# Mutating a minibinder against a bulb-type lectin domain

The target was a bulb-type lectin domain-containing protein from the Pentapetalae, a group of flowering plants. Its binding site combined hydrophobic side chains with acidic and polar groups, many of them in loops.

Target sequence: MVLVDVSAQQPFHTTSQTYNNISLGSALTAQDDDTSWLSPSGEFAFGFQKIGNDGGFILAIWFNKIPERSIVWSANGNNLVQKGSTVELTADGQFMLNDIANGTQMFIAEQAAATGVAYAAMLDSGNFVLANRNSTNLWESFNHPTDTILPT

Starting minibinder, 72 residues: MILRLELPDGKIFDVEVDEEDGEEDGNREVYIFDHEDYKFLVVFNKDGKVVLARYVDKNSSKSKKFTAEIIN

A model of the two together, with the target as the first chain:
Amino acid sequence: MVLVDVSAQQPFHTTSQTYNNISLGSALTAQDDDTSWLSPSGEFAFGFQKIGNDGGFILAIWFNKIPERSIVWSANGNNLVQKGSTVELTADGQFMLNDIANGTQMFIAEQAAATGVAYAAMLDSGNFVLANRNSTNLWESFNHPTDTILPT
Amino acid sequence: MILRLELPDGKIFDVEVDEEDGEEDGNREVYIFDHEDYKFLVVFNKDGKVVLARYVDKNSSKSKKFTAEIIN
């Protein structure tokens, strides 16, 4: 009789292949091939989107399953950043956009850094969150809606 | 439930949305659905009030605000 270990046959990472928790030290870089953090279903993405052929990048949340990748939230509005700019969740819990063109930083969730950020997540609700280790949201994009979403 | 969606150009849709299809997000309930050439995102707070409403024309890279309310 062949014994089959049911726990070894479970797809341990089926729901975790898209890992919705973004650990401290994670970053994305604005580059020509899109890199983004996906919600578990892939419905939403958080990342950089290139605007136009000569344009910079918008740091945004978009509908990822629509070919137009329509933006529903942005961190930098019309203030585009250049290729090579980064967004990072630092080891001490700061979440910031580093604009390589002028060497400056924009703190996306400045208040949250002091309150014990443990991870970030792109959620299937379209909400991007910074949370503590008890999964209490310390900052949410839904509490900071953008009125103007102007990629062109 | 039936949501009345009033777009900025004056279009009005009454759309039936299954409450069991809502996505929980903390004390919010989130509905994402297609109607006509649009995709809608509607967020309700814990009191059942709409606190965020965005839609996209599937032919456009832009999302826009709209008005949503529950009707009987």

The binder met the site mainly through its strands. Its nonpolar side chains lay against target Phe44, Phe63 and Phe142, while its basic residues paired with target Glu43, Glu140 and Asp147. All structures and effects described here were computed, not measured in experiments. Each trial mutated the working design, meaning the best design found up to that point.

## Trial 1: Val30→Arg + Ser60→His

Binder Val30, on strand 4, rested against target Ser125, and the backbone of loop residue Ser60 hydrogen-bonded to target Ser70. With both replaced, predicted affinity fell sharply, and the starting design was kept. The variant could not be placed reliably on the target. A long, charged arginine may have fitted poorly in the valine's space, but the two mutations were not tested separately.

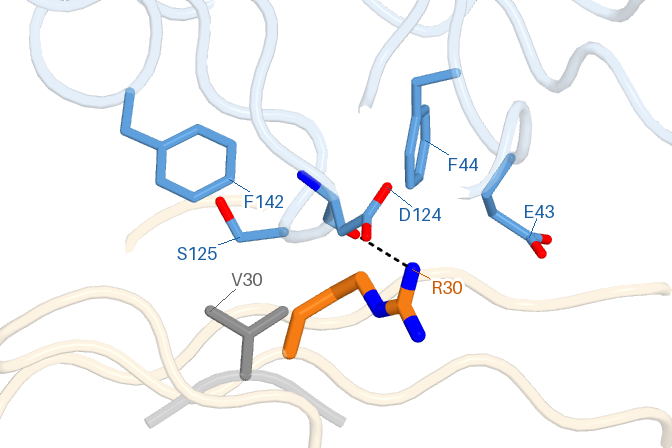
Val30→Arg, with the old side chain in gray, the new one in orange, and target residues including Phe44, Ser125 and Phe142 in blue. Here and below, any dashes link polar atoms that lie close in one sampled model; a bond that most other predictions lack is treated as absent in the text.

## Trial 2: Arg28→Met

On binder strand 4, Arg28 formed a salt bridge with target Glu140, lay against Phe142 and hydrogen-bonded to Asn143. The methionine variant scored below the working design and was set aside. Its position on the target was uncertain. Methionine is long and flexible but lacks arginine's charge and hydrogen-bond donors, which probably mattered here.

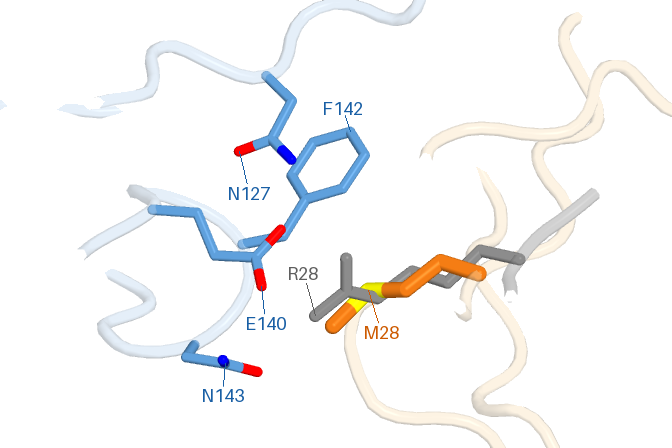
Arg28→Met beside target Glu140, Phe142 and Asn143.

## Trial 3: Arg28→Tyr

Tyrosine next replaced the same arginine against target Glu140, Phe142 and Asn143. Predicted affinity fell, so arginine stayed. The tyrosine touched Glu140 and Phe142 and still hydrogen-bonded to Asn143, while binder Glu23 lost its packing against target Asp124. Since position 28 kept all its partners, the missing salt bridge was the likeliest cause.

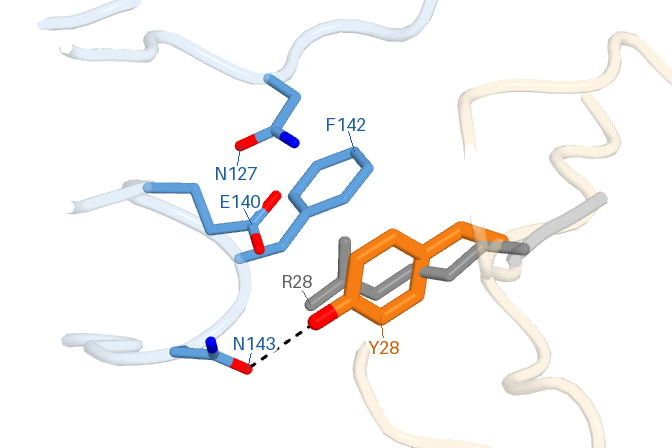
Arg28→Tyr with target Asn127, Glu140, Phe142 and Asn143.

## Trial 4: Arg28→His

Histidine was also tried in place of the arginine that paired with target Glu140. This variant ranked below the working design and was dropped. No dependable binding geometry emerged. Histidine is shorter and mostly uncharged at neutral pH, so it probably could not reproduce the ion pair.

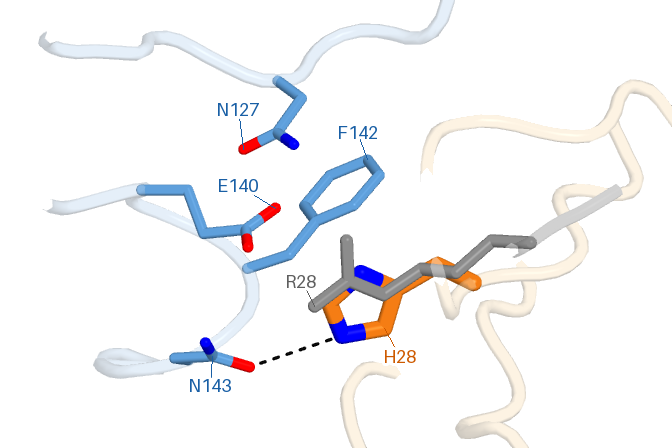
Arg28→His near target Glu140, Phe142 and Asn143.

## Trial 5: Lys62→Ile

Binder Lys62, on strand 7, only grazed target Ile149, Pro151 and Thr152. Isoleucine raised predicted affinity, and the variant became the working design. The new side chain settled against target Ile149 and Leu150. Elsewhere, binder Ile32 gained contact with target Phe63, and binder Leu41 with target Val72. A branched hydrocarbon probably suited the target's hydrophobic C-terminal stretch better than a charged lysine had.

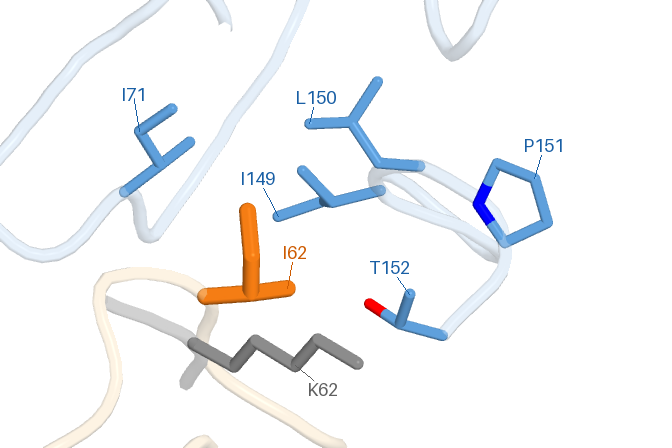
Lys62→Ile alongside target Ile149, Leu150, Pro151 and Thr152.

## Trial 6: Arg54→His

From binder strand 6, Arg54 lay against target Val72 and Ile149 and hydrogen-bonded to the backbone of Thr146. The histidine variant scored far below the working design and was discarded. His54 bonded to the backbone of Val72 but lost the arginine's interactions, and the contacts just gained by binder Ile32 and Leu41 disappeared. Histidine seemed too short to span these two target segments.

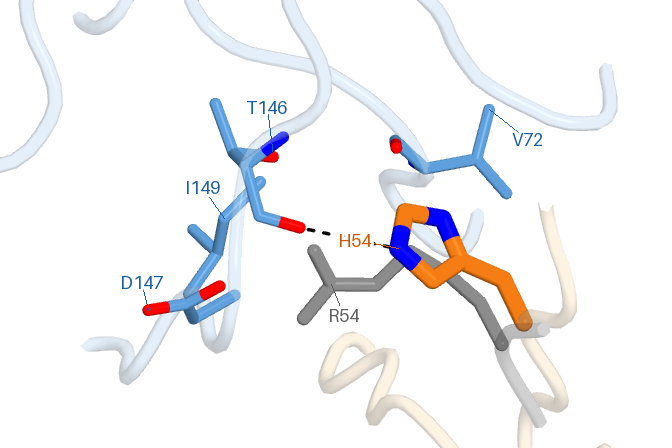
Arg54→His among target Val72, Thr146, Asp147 and Ile149.

## Trial 7: Val56→Ile

Val56, also on binder strand 6, touched target Ser70. Enlarging it to isoleucine left predicted affinity about level, and valine was retained. Ile56 reached target Phe63 as well as Ser70, so there appeared to be room for another methyl group but little to gain from it.

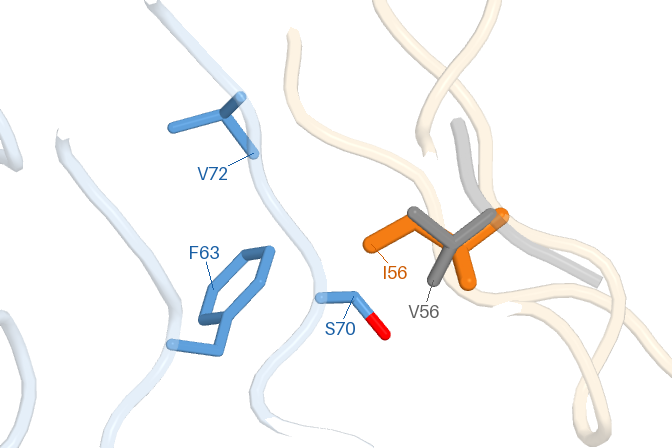
Val56→Ile with target Phe63, Ser70 and Val72.

## Trial 8: Val30→Met

Binder Val30 now contacted both Ser125 and Phe142 of the target. With methionine in its place, predicted affinity dropped steeply, and the mutation was rejected. The modelled complex was too uncertain to supply new contacts. The result suggested a need for a compact side chain, or for valine's β-branching, which favors strand structure.

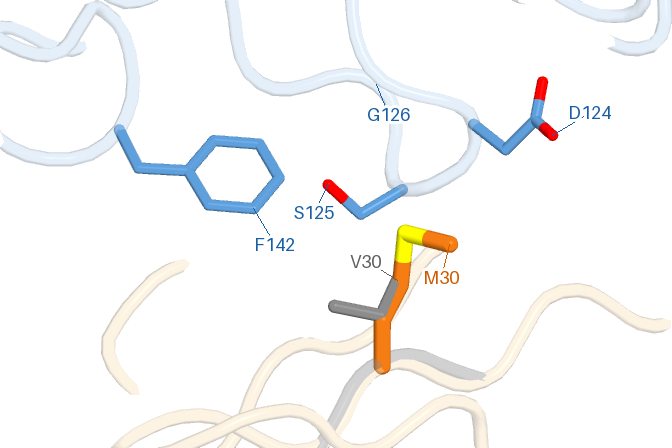
Val30→Met, laid onto the earlier design's pose, near target Ser125 and Phe142.

## Trial 9: Arg28→Tyr

Tyrosine was tried again, now in the binder carrying Ile62, where Arg28 still engaged target Glu140, Phe142 and Asn143. The variant scored far below the working design, which stayed in place. Tyr28 preserved the Phe142 contact and the Asn143 hydrogen bond but no longer met Glu140, and binder Asp25 lost packing against target Asn127. Again the loss of charge pairing was a plausible explanation.

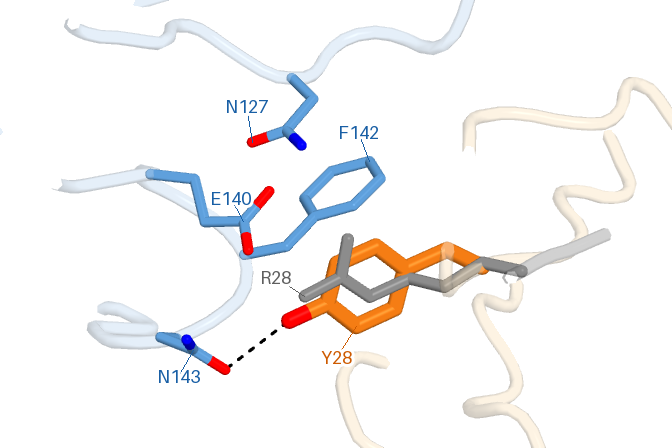
Arg28→Tyr facing target Asn127, Glu140, Phe142 and Asn143.

## Trial 10: Glu23→Ile + Lys58→Arg

Binder Glu23, on strand 3, rested on target Ser125, while loop residue Lys58 just brushed target Glu68. Together the mutations raised predicted affinity greatly, and both were carried forward. Ile23 still touched Ser125, and Arg58 had no persistent partner, so the contacts did not explain the gain. Removing a negative charge near target Asp124 may have helped, but neither mutation could be credited alone.

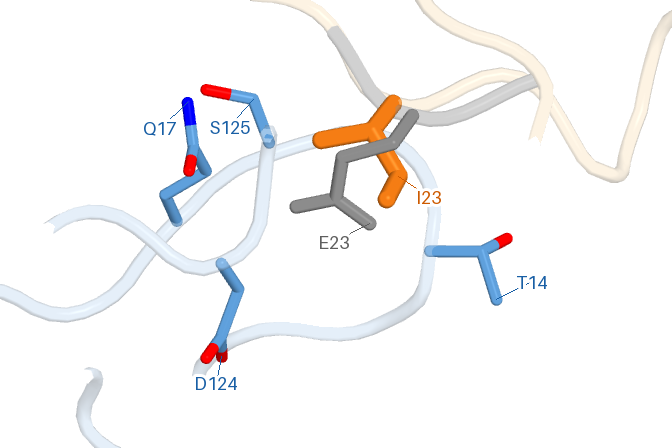
Glu23→Ile with target Thr14, Gln17, Asp124 and Ser125.

## Trial 11: Glu24→Ile

The next residue on binder strand 3, Glu24, had no lasting contact with the target. Its isoleucine variant scored about even with the working design and was not adopted. Ile24 touched target Thr14, and its backbone hydrogen-bonded to Gln17 and to the backbone of Thr15. Extra contacts in a model thus did not guarantee higher predicted affinity.

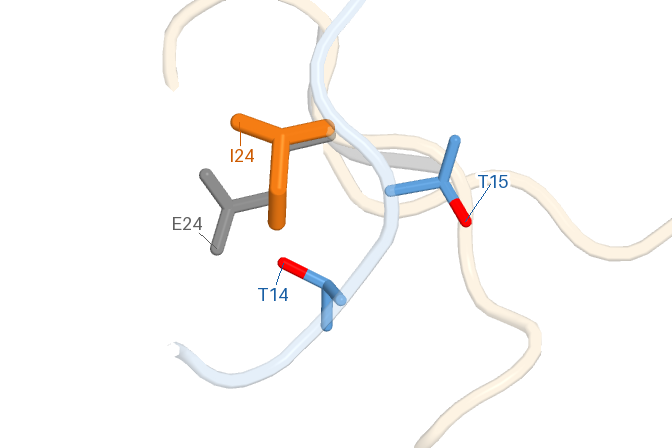
Glu24→Ile beside target Thr14 and Thr15.

## Trial 12: Ser61→Gly

Ser61, on binder strand 7, shared a backbone-to-backbone hydrogen bond with target Ile71. Predicted affinity rose with glycine, which joined the working design. The binder shifted on the target, leaving Gly61 only skimming Ile149 and Pro151 and breaking the bond from binder Ser60 to target Ser70. Binder Leu41 moved from target Val72 to Phe44 and Phe142, and binder Leu52 reached target Pro145. Glycine's backbone freedom may have allowed better hydrophobic packing that outweighed the lost hydrogen bonds.

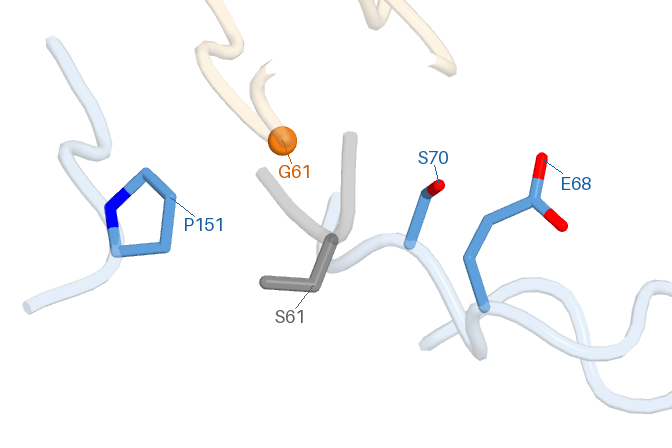
Ser61→Gly with target Glu68, Ser70 and Pro151.

## Trial 13: Lys39→Gly

On binder strand 5, Lys39 leaned against target Phe63. Removing its side chain lowered predicted affinity, so lysine was kept. Gly39 made no stable contact, and binder Arg58, which by now lay against target Ile66 and Glu68, lost that packing. New contacts between binder Lys65 and target Asp147 did not compensate. Lysine's hydrocarbon stem probably helped cover Phe63, and glycine may also have loosened the strand.

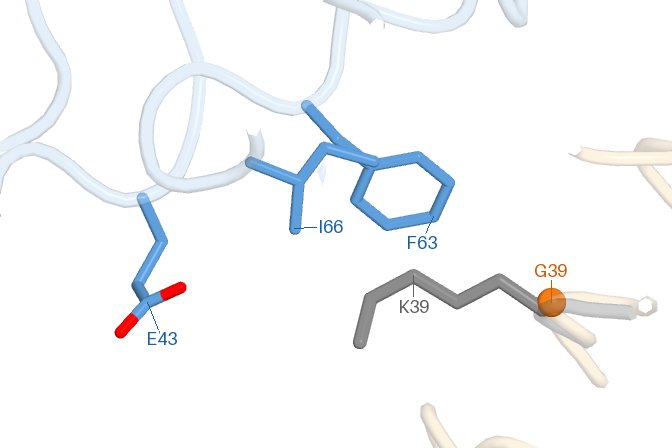
Lys39→Gly near target Glu43, Phe63 and Ile66.

## Trial 14: Arg28→Tyr + Arg58→Tyr

Both binder arginines formed salt bridges, Arg28 with target Glu140 and Arg58 with target Glu68. The double tyrosine variant ranked far below the working design and was abandoned. Tyr28 touched target Glu140 and Phe142 and kept the Asn143 hydrogen bond, while Tyr58 touched only Ile66. Binder Leu41 and Leu52 also lost their recently gained contacts. Removing both ion pairs probably contributed, though this trial could not apportion the loss.

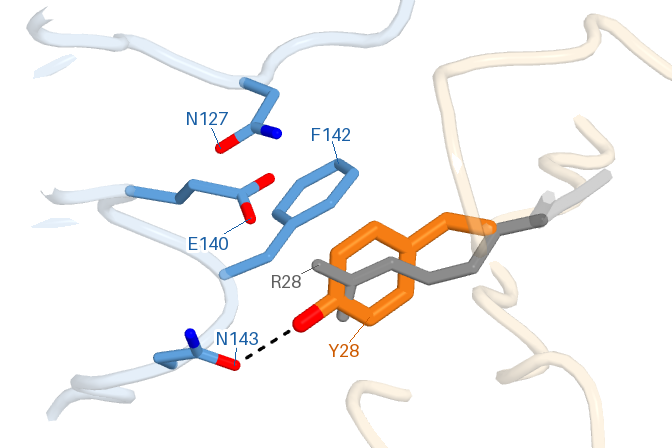
Arg28→Tyr beside target Glu140, Phe142 and Asn143.

## Trial 15: Ile32→Val

Binder Ile32, on strand 4, lay against target Phe44 and Phe63. Shortening it to valine made little difference to predicted affinity, and isoleucine remained. Val32 kept the Phe63 contact but gave up Phe44. Binder Leu41 also covered Phe44, which may have made the loss tolerable.

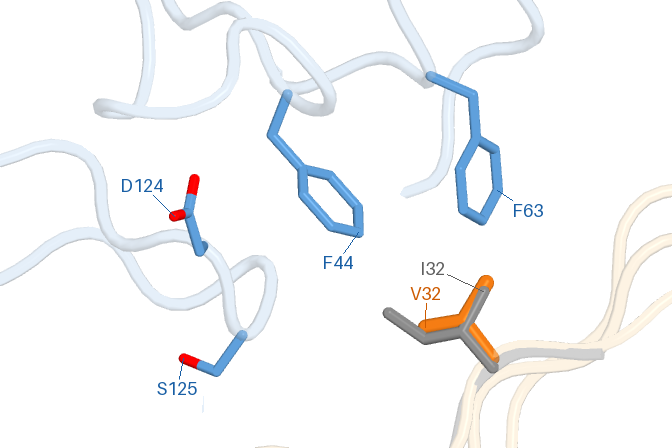
Ile32→Val with target Phe44 and Phe63.

## Trial 16: Lys64→Arg

Lys64, on binder strand 7, contacted target Thr148. The arginine variant scored on a par with the working design and was not taken forward. Arg64 made the same contact, suggesting that either long, basic side chain could serve.

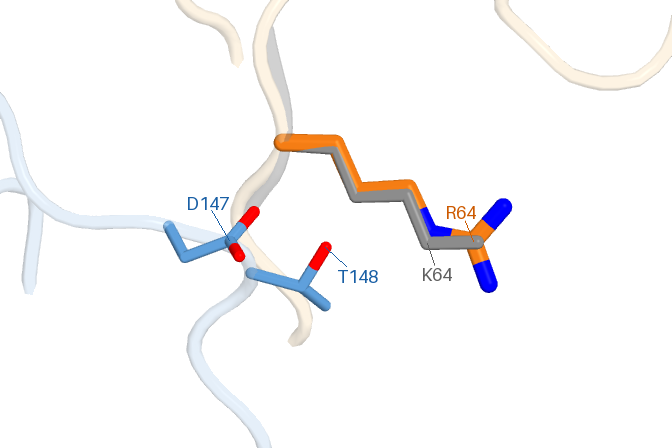
Lys64→Arg next to target Asp147 and Thr148.

## Trial 17: Val30→Pro + Lys39→Ser

Binder Val30 sat against target Ser125 and Phe142, and binder Lys39 against target Phe63. Replacing both caused a large fall in predicted affinity, and neither mutation was kept. No clear docking arrangement was found. Proline lacks a backbone amide hydrogen and may have disrupted strand 4, while serine may have been too short to reach Phe63. Their separate effects remained unknown.

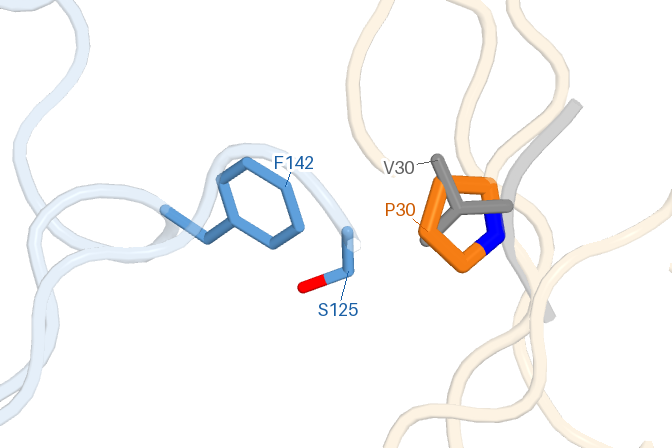
Val30→Pro near target Ser125 and Phe142.

## Trial 18: Arg58→Tyr

Binder loop residue Arg58, which touched target Ile66 and formed a salt bridge with Glu68, was now mutated alone. The tyrosine variant scored below the working design, so arginine stayed. Tyr58 lay against Glu68 but lost both the ion pair and the Ile66 contact. A flexible, positive side chain apparently suited this target loop better than a neutral ring.

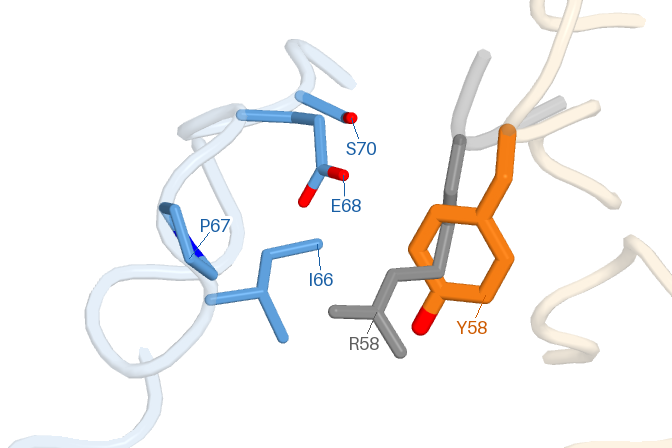
Arg58→Tyr with target Ile66, Pro67, Glu68 and Ser70.

## Glu23→Ile + Lys58→Arg + Ser61→Gly + Lys62→Ile

The best design overall came from trial 12 and carried these four mutations. It scored far above the starting design, and its interface was predicted with confidence.

Final sequence: MILRLELPDGKIFDVEVDEEDGIEDGNREVYIFDHEDYKFLVVFNKDGKVVLARYVDRNSGISKKFTAEIIN

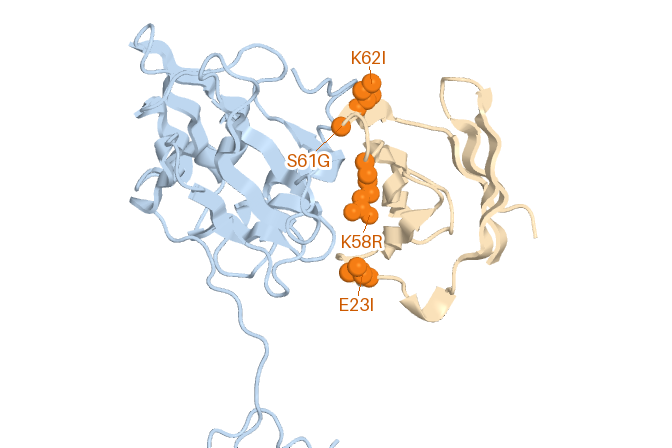
The whole final complex, with the target in pale blue, the binder in pale orange and the side chains that differ from the start as orange spheres.

## What this target wants from a binder

The predictions favored a nonpolar binder face over target Phe44, Phe63 and Phe142, supplied by Val30, Ile32, Leu41, Val43, Leu52, Val56 and probably the stem of Lys39. Valine and isoleucine served about equally at positions 32 and 56, whereas every variant that replaced Val30 scored far lower, although only methionine was tested alone. Isoleucine at 62 extended the packing to target Leu150, and glycine at 61 appeared to let the binder seat better.

Around this face, the predictions favored long, positive side chains on the binder: Arg28 for target Glu140 and Asn143, Arg58 for target Glu68, and Arg54 for the target backbone at Val72, Thr146 and Asp147. A nonpolar residue at binder position 23, beside target Ser125, was also favored, but was tested only together with Arg58.

The predictions argued against trading these arginines for neutral or shorter residues, placing a long side chain or probably a proline at position 30, and stripping the side chain from position 39.